Shaping a minibinder against an SCP2 domain-containing protein

We began with a helical minibinder of 77 residues, which lay with its second helix across a mostly helical surface of an SCP2 domain-containing protein from Neobacillus massiliamazoniensis. Every structure and binding outcome here was computed, and none was measured in the laboratory.

The target sequence: MDEAVQTFINELKGREDLLQLVTNTEFQLSFFCGNQIFRMAFQNGDVFLLYEEDELLMNNKISGKQKELEELLEGKETLRSLMRKKQLMVSAPFRTILLLESIFYLTKASGSLREII

The starting binder: SEEVVEKLYRLARENADDSDTLTIIYILIQYVIDGGEIPEEVVEELSKLSREVLERLLEIFENVDEAYAEVLRRRLQ

Along that second helix, binder T23, Y26 and I27 rested on target leucines, while binder D20 formed a salt bridge with target R95. The first helix reached target L113, I116 and I117, and the third met target R80 and F94. A script made substitutions in the best design so far, which I'll call the template.

The first design, E45A, shortened a glutamate in the binder's third helix that lay against target F94. Predicted affinity diminished relative to the template. The variant had no reliable placement on the target, so I can only infer that alanine was too small to cover the aromatic ring.

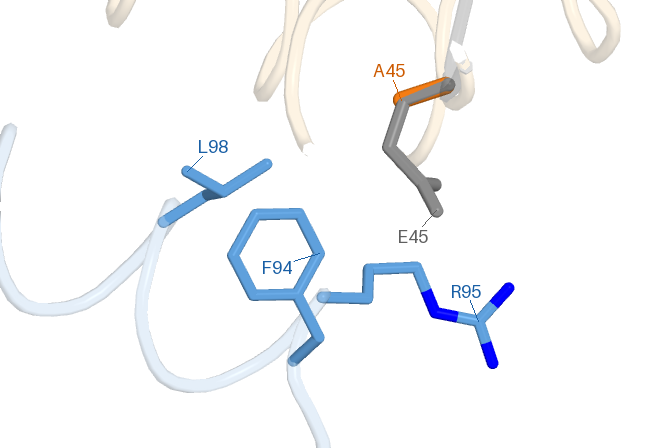
E45A laid onto the earlier pose, with the old side chain gray, the new one orange, and target F94, R95 and L98 blue. The close-ups each come from a single predicted structure, whose polar contacts are dashed; a bond that most other predictions lack is treated as absent in the text.

P39D changed a binder loop proline that only grazed target R80. Once it was in the sequence, predicted affinity was far higher, and this became the template. The aspartate formed a salt bridge with R80, which already paired with binder E41, and the added charge complementarity probably helped. Further away, binder Y9 gained a hydrogen bond to target D17, and binder A16 engaged target Q20 and N24.

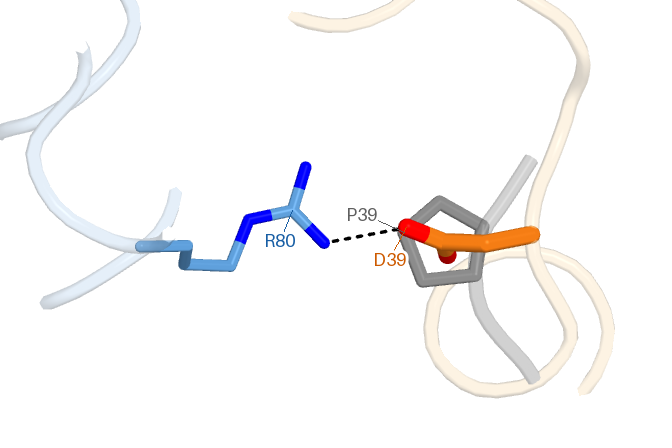
P39D beside target R80.

In A12I/D20P/L22H/D34N, the old A12 had brushed target Q20, D20 had paired with target R95, L22 had rested on target Q20 and L21, and D34 had hydrogen-bonded to target Y105. This variant seemed, in the prediction, to bind less strongly than the template. Binder I12 still hardly reached Q20, P20 offered a backbone hydrogen bond instead of the salt bridge, H22 just skimmed L21, and N34 touched Y105 without hydrogen bonding. Any of these changes could have contributed.

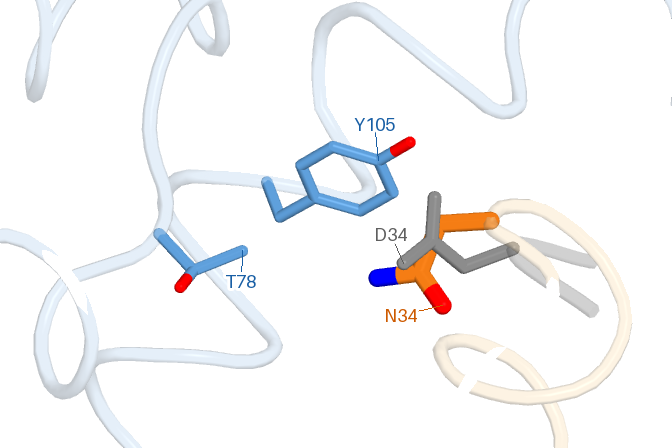
D34N with target T78 and Y105.

E41V replaced the third-helix glutamate that both paired with target R80 and leaned on target F94. Computed affinity fell below the template's. Valine kept the contact with F94 but could not form the salt bridge, suggesting that hydrophobic contact alone was not enough here.

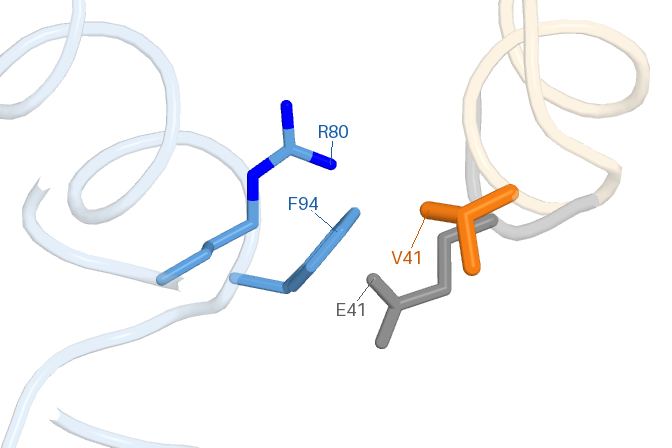
E41V with target R80 and F94.

Next came A16N/Y26I/I33V/E41I. Binder A16 had contacted target Q20 and N24, and Y26 had hydrogen-bonded to target D17 and Q20 while lying against L18 and L21. Binder I33 had touched target Y105 and L113, and E41 target R80 and F94. With these substitutions in place, expected affinity was far lower, and no dependable binding arrangement emerged. Losing the large tyrosine and the glutamate's charge were plausible causes, though neither was isolated here.

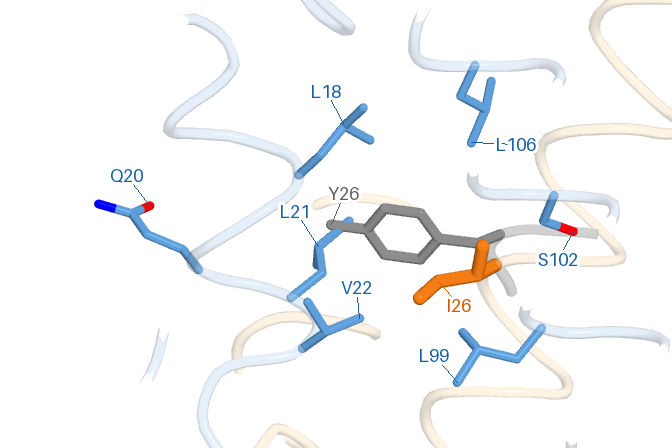
Y26I among target L18, Q20, L21 and L106.

S19Q lengthened a serine early in the binder's second helix that hydrogen-bonded to target T25. The variant was predicted to bind more strongly, so S19Q joined P39D in the template. Glutamine lay against T25 instead, perhaps covering more of the target's surface. But binder E6 lost its contact with target I116, and binder A16 its hydrogen bond to target N24, so the contacts did not clearly explain the gain.

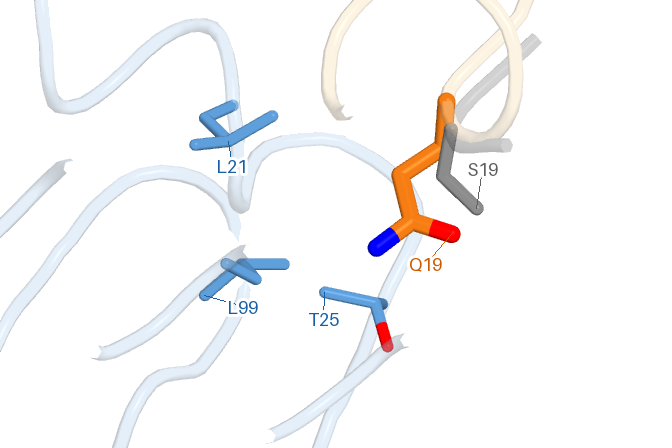
S19Q near target L21, T25 and L99.

E6R reversed the charge of a first-helix residue that now had no consistent partner on the target. Predicted affinity stayed about level, and the template was kept. Arginine only brushed target I116 and I117, which suggested that charge mattered little at this hydrophobic edge.

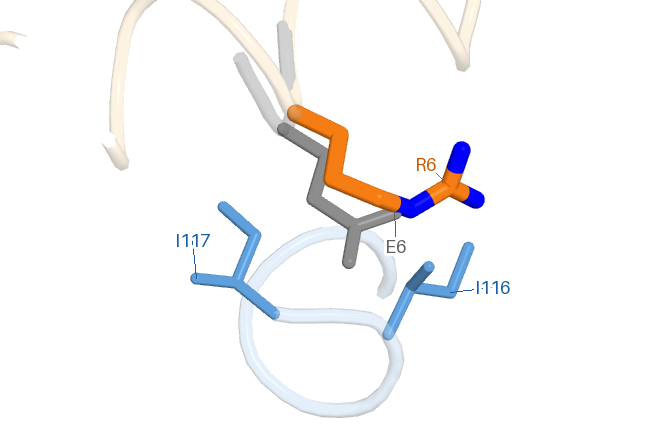
E6R near target I116 and I117.

E41L returned to the binder glutamate that contacted target R80 and F94. Once leucine was there, modelled affinity was far lower. Like valine, it kept F94 and gave up the salt bridge, again pointing to a need for negative charge beside R80. Binder A16 and I33 also lost their hold on target Q20 and Y105, which may have added to the cost.

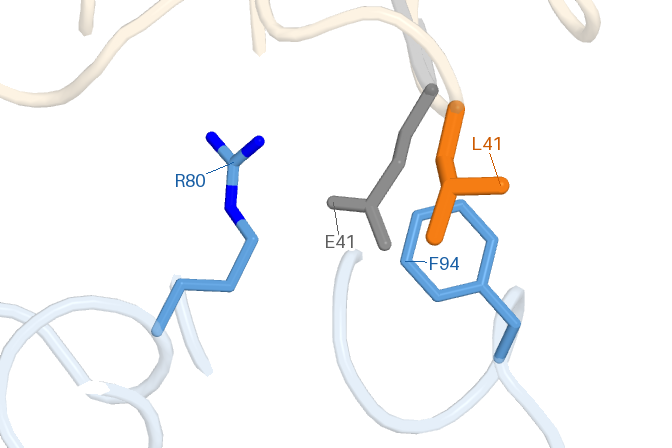
E41L with target R80 and F94.

In R13A/Q30E/I33F/D39E, the old R13 had grazed target Q20, Q30 had hydrogen-bonded to target E101, I33 had leaned on target Y105, and D39 had paired with target R80. Predicted binding was much weaker than the template's. The binder sat differently, with A13 on target L21, F33 on target R80, E30 just reaching that arginine, and E39 without a steady partner. With the whole interface rearranged, no single substitution could be blamed.

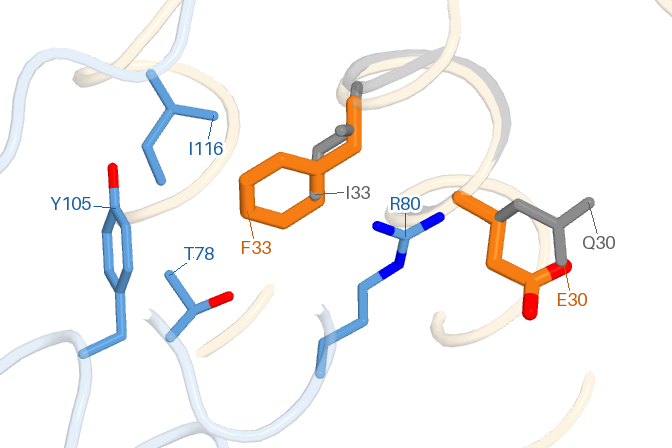
Q30E and I33F near target R80 and Y105, with the old binder laid onto the new pose.

R13N/I27L/Q30M/Y31A changed R13, near target Q20, along with three second-helix residues. Of those, I27 had rested on target L98 and E101, Q30 had contacted target E101 and Y105, and Y31 had hydrogen-bonded to target R80. Computed affinity dropped far below the template's. Binder N13 hydrogen-bonded to Q20, L27 kept L98, and M30 spread over target E101, S102, Y105 and L106, but A31 no longer reached R80. Apparently the added contacts did not offset the losses, of which the tyrosine's bond was one candidate.

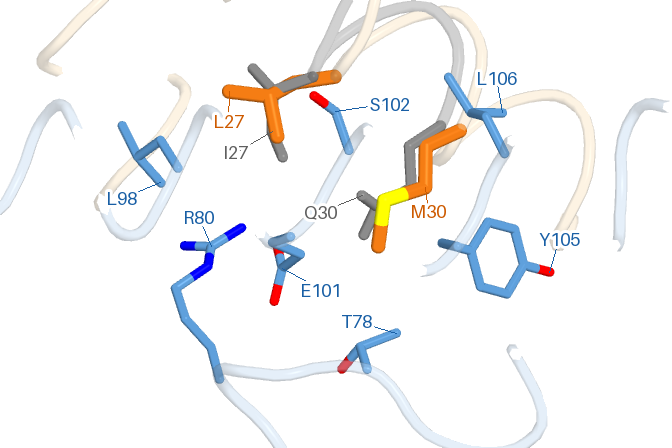
Q30M and I27L with target L98, E101, S102, Y105 and L106.

Then came Q30H/Y31E/D39W/E45D. Binder Q30 had bonded to target E101, Y31 and D39 had both held target R80, and E45 by now paired with target R95 as well as touching F94. With this set in the sequence, predicted affinity was far lower, and the binder's position was uncertain. Disturbing the partners of both target arginines at once may have been too much.

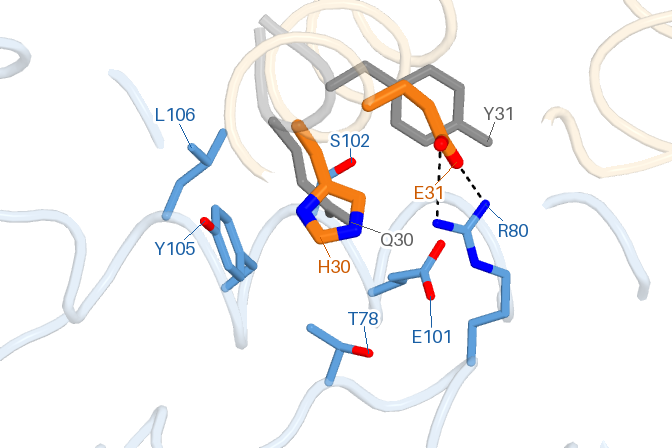
Q30H and Y31E near target R80, E101 and Y105.

E45K reversed the charge of that same binder glutamate beside target F94 and R95. The variant appeared, by computation, to bind far less strongly than the template, and it had no trustworthy pose. Lysine would probably be repelled by R95. Taken with the earlier alanine, this suggested that removing the glutamate was costly and reversing its charge more so.

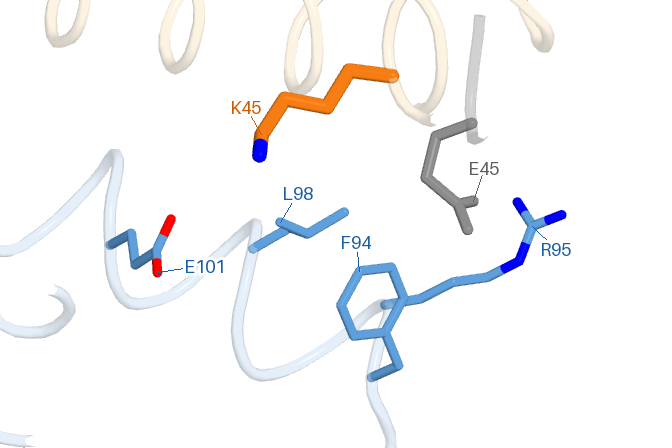
E45K near target F94, R95, L98 and E101.

Y9P replaced a first-helix tyrosine that lay against target D17. Predicted affinity diminished sharply. The binder shifted, bringing P9 onto target Q20, while binder Q19 and D20 lost their packing against target T25 and R95. Proline lacks the backbone hydrogen that a helix relies on, so distortion of the helix may have mattered alongside the loss of the aromatic ring.

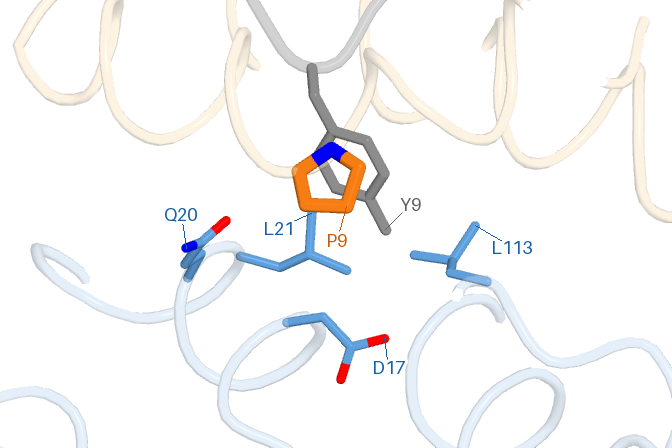
Y9P near target D17, Q20, L21 and L113, with the old binder laid onto the new pose.

A12N put an amide on the first helix, where alanine had scarcely reached target Q20. Once it was present, expected affinity was lower. The new residue made a backbone hydrogen bond with Q20, but binder Y26 lost its own bond to that glutamine. One interaction may simply have displaced another, to no advantage.

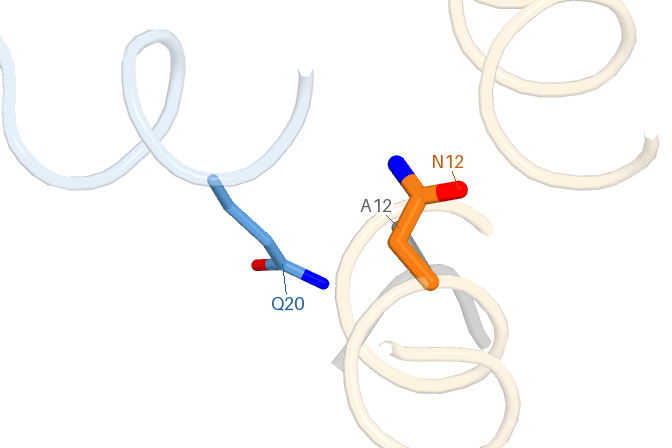
A12N beside target Q20.

Q30E, now on its own, changed the second-helix glutamine that hydrogen-bonded to target E101 and touched Y105. The variant was modelled to bind about as strongly as the template, which stayed in place. Glutamate lost the hydrogen bond and brought a like charge close to E101, yet still rested on both target residues. I took this to mean that the side chain's shape probably counted for more than that bond.

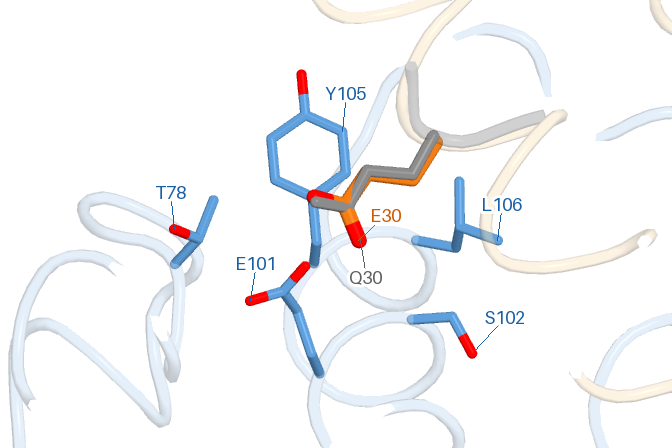
Q30E with target E101, S102 and Y105.

I27R altered the middle of the second helix, where isoleucine sat on target L98 and E101. Computed affinity was greatly reduced, and no convincing complex formed. Arginine might have been expected to pair with E101, but a long, charged side chain was probably hard to accommodate against the leucine in the heart of the interface.

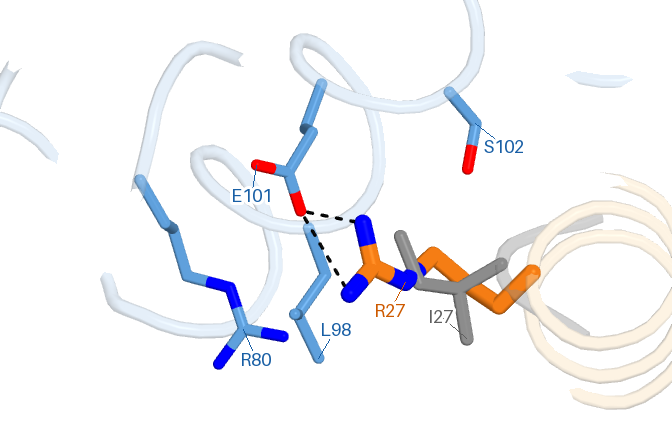
I27R among target R80, L98, E101 and S102.

V5I/L22A/I33M/V42I spanned three binder helices. V5 had lacked a steady partner, L22 had touched target Q20 and L21, I33 had leaned on target Y105, and V42 had just reached target R80 and L98. With all four in the sequence, predicted affinity was higher, and they entered the template. Binder I5 now met target I116, M33 met L113, and I42 settled against R80 and L98, while A22 only skimmed L21. Binder Y9 and R13 gained contacts too, though Y26 let go of target D17. The larger hydrophobic side chains may have filled gaps, but the credit belonged to the set.

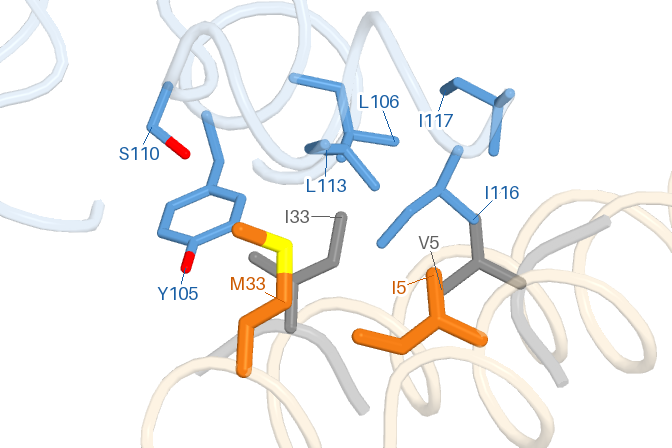
I33M and V5I with target Y105, L113, I116 and I117.

A16G removed the methyl group of a binder loop alanine that rested on target Q20. Predicted binding seemed about as strong as before, so the template was unchanged. Glycine made only glancing contact with Q20, suggesting that the methyl contributed little.

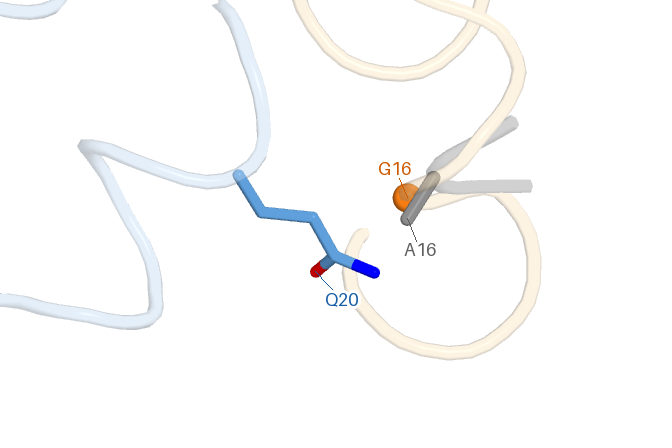
A16G beside target Q20.

In I5F/R13I/I27K/Q30K, the old I5 had touched target I116, R13 had engaged target D17 and Q20, and I27 and Q30 had both met target E101. Modelled affinity fell far short of the template's, with no reliable pose to inspect. The lysine at binder position 27 recalled the earlier arginine, although the other substitutions could also have been responsible.

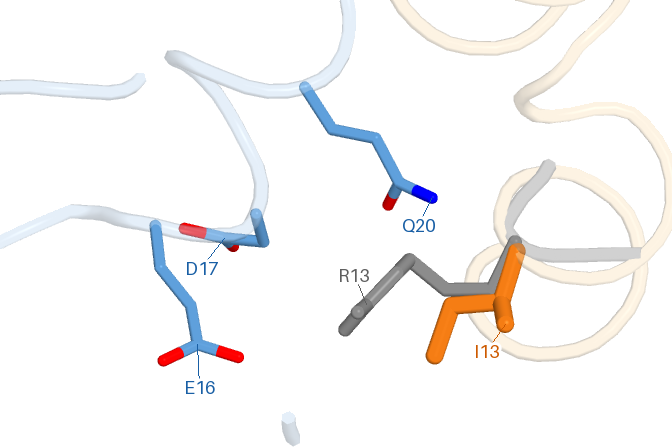
R13I laid onto the earlier pose, near target E16, D17 and Q20.

The best design overall thus carried V5I/S19Q/L22A/I33M/P39D/V42I. It was predicted to bind far more strongly than the starting binder, and its interface was modelled with confidence.

Its sequence: SEEVIEKLYRLARENADDQDTATIIYILIQYVMDGGEIDEEIVEELSKLSREVLERLLEIFENVDEAYAEVLRRRLQ

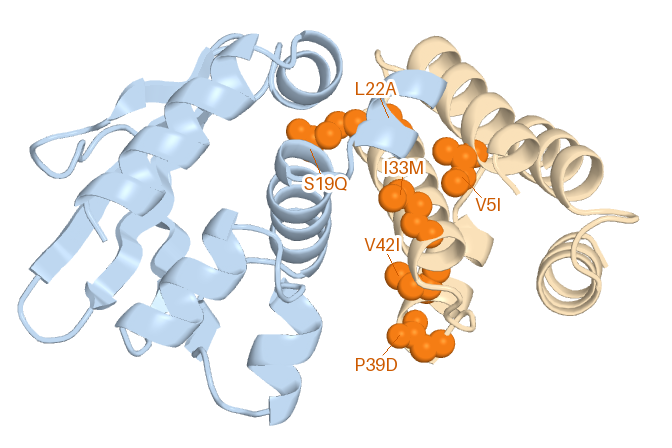
The final complex, with the target pale blue, the binder pale orange, and side chains that differ from the start as orange spheres.

So what did this target want from a binder? The predictions favored acidic side chains facing its arginines: binder D39 and E41 at target R80, and binder E45 at target R95, with both glutamates also lying against target F94. Binder D20 and Y31 joined these networks, though neither was changed alone. In the center, they favored uncharged side chains over the target's leucine-rich surface, supplied by binder T23, Y26 and I27, and accepted either glutamine or glutamate at position 30. Around that center, they favored binder Q19 near target T25 and, as a group, hydrophobic I5, M33 and I42 with a small A22.

The things to avoid were hydrophobic replacements at binder position 41, a removed or reversed charge at 45, a positive charge at 27, proline at 9 and asparagine at 12. An extra contact did not by itself raise predicted affinity, and every design that advanced had kept its salt bridges to the target's arginines.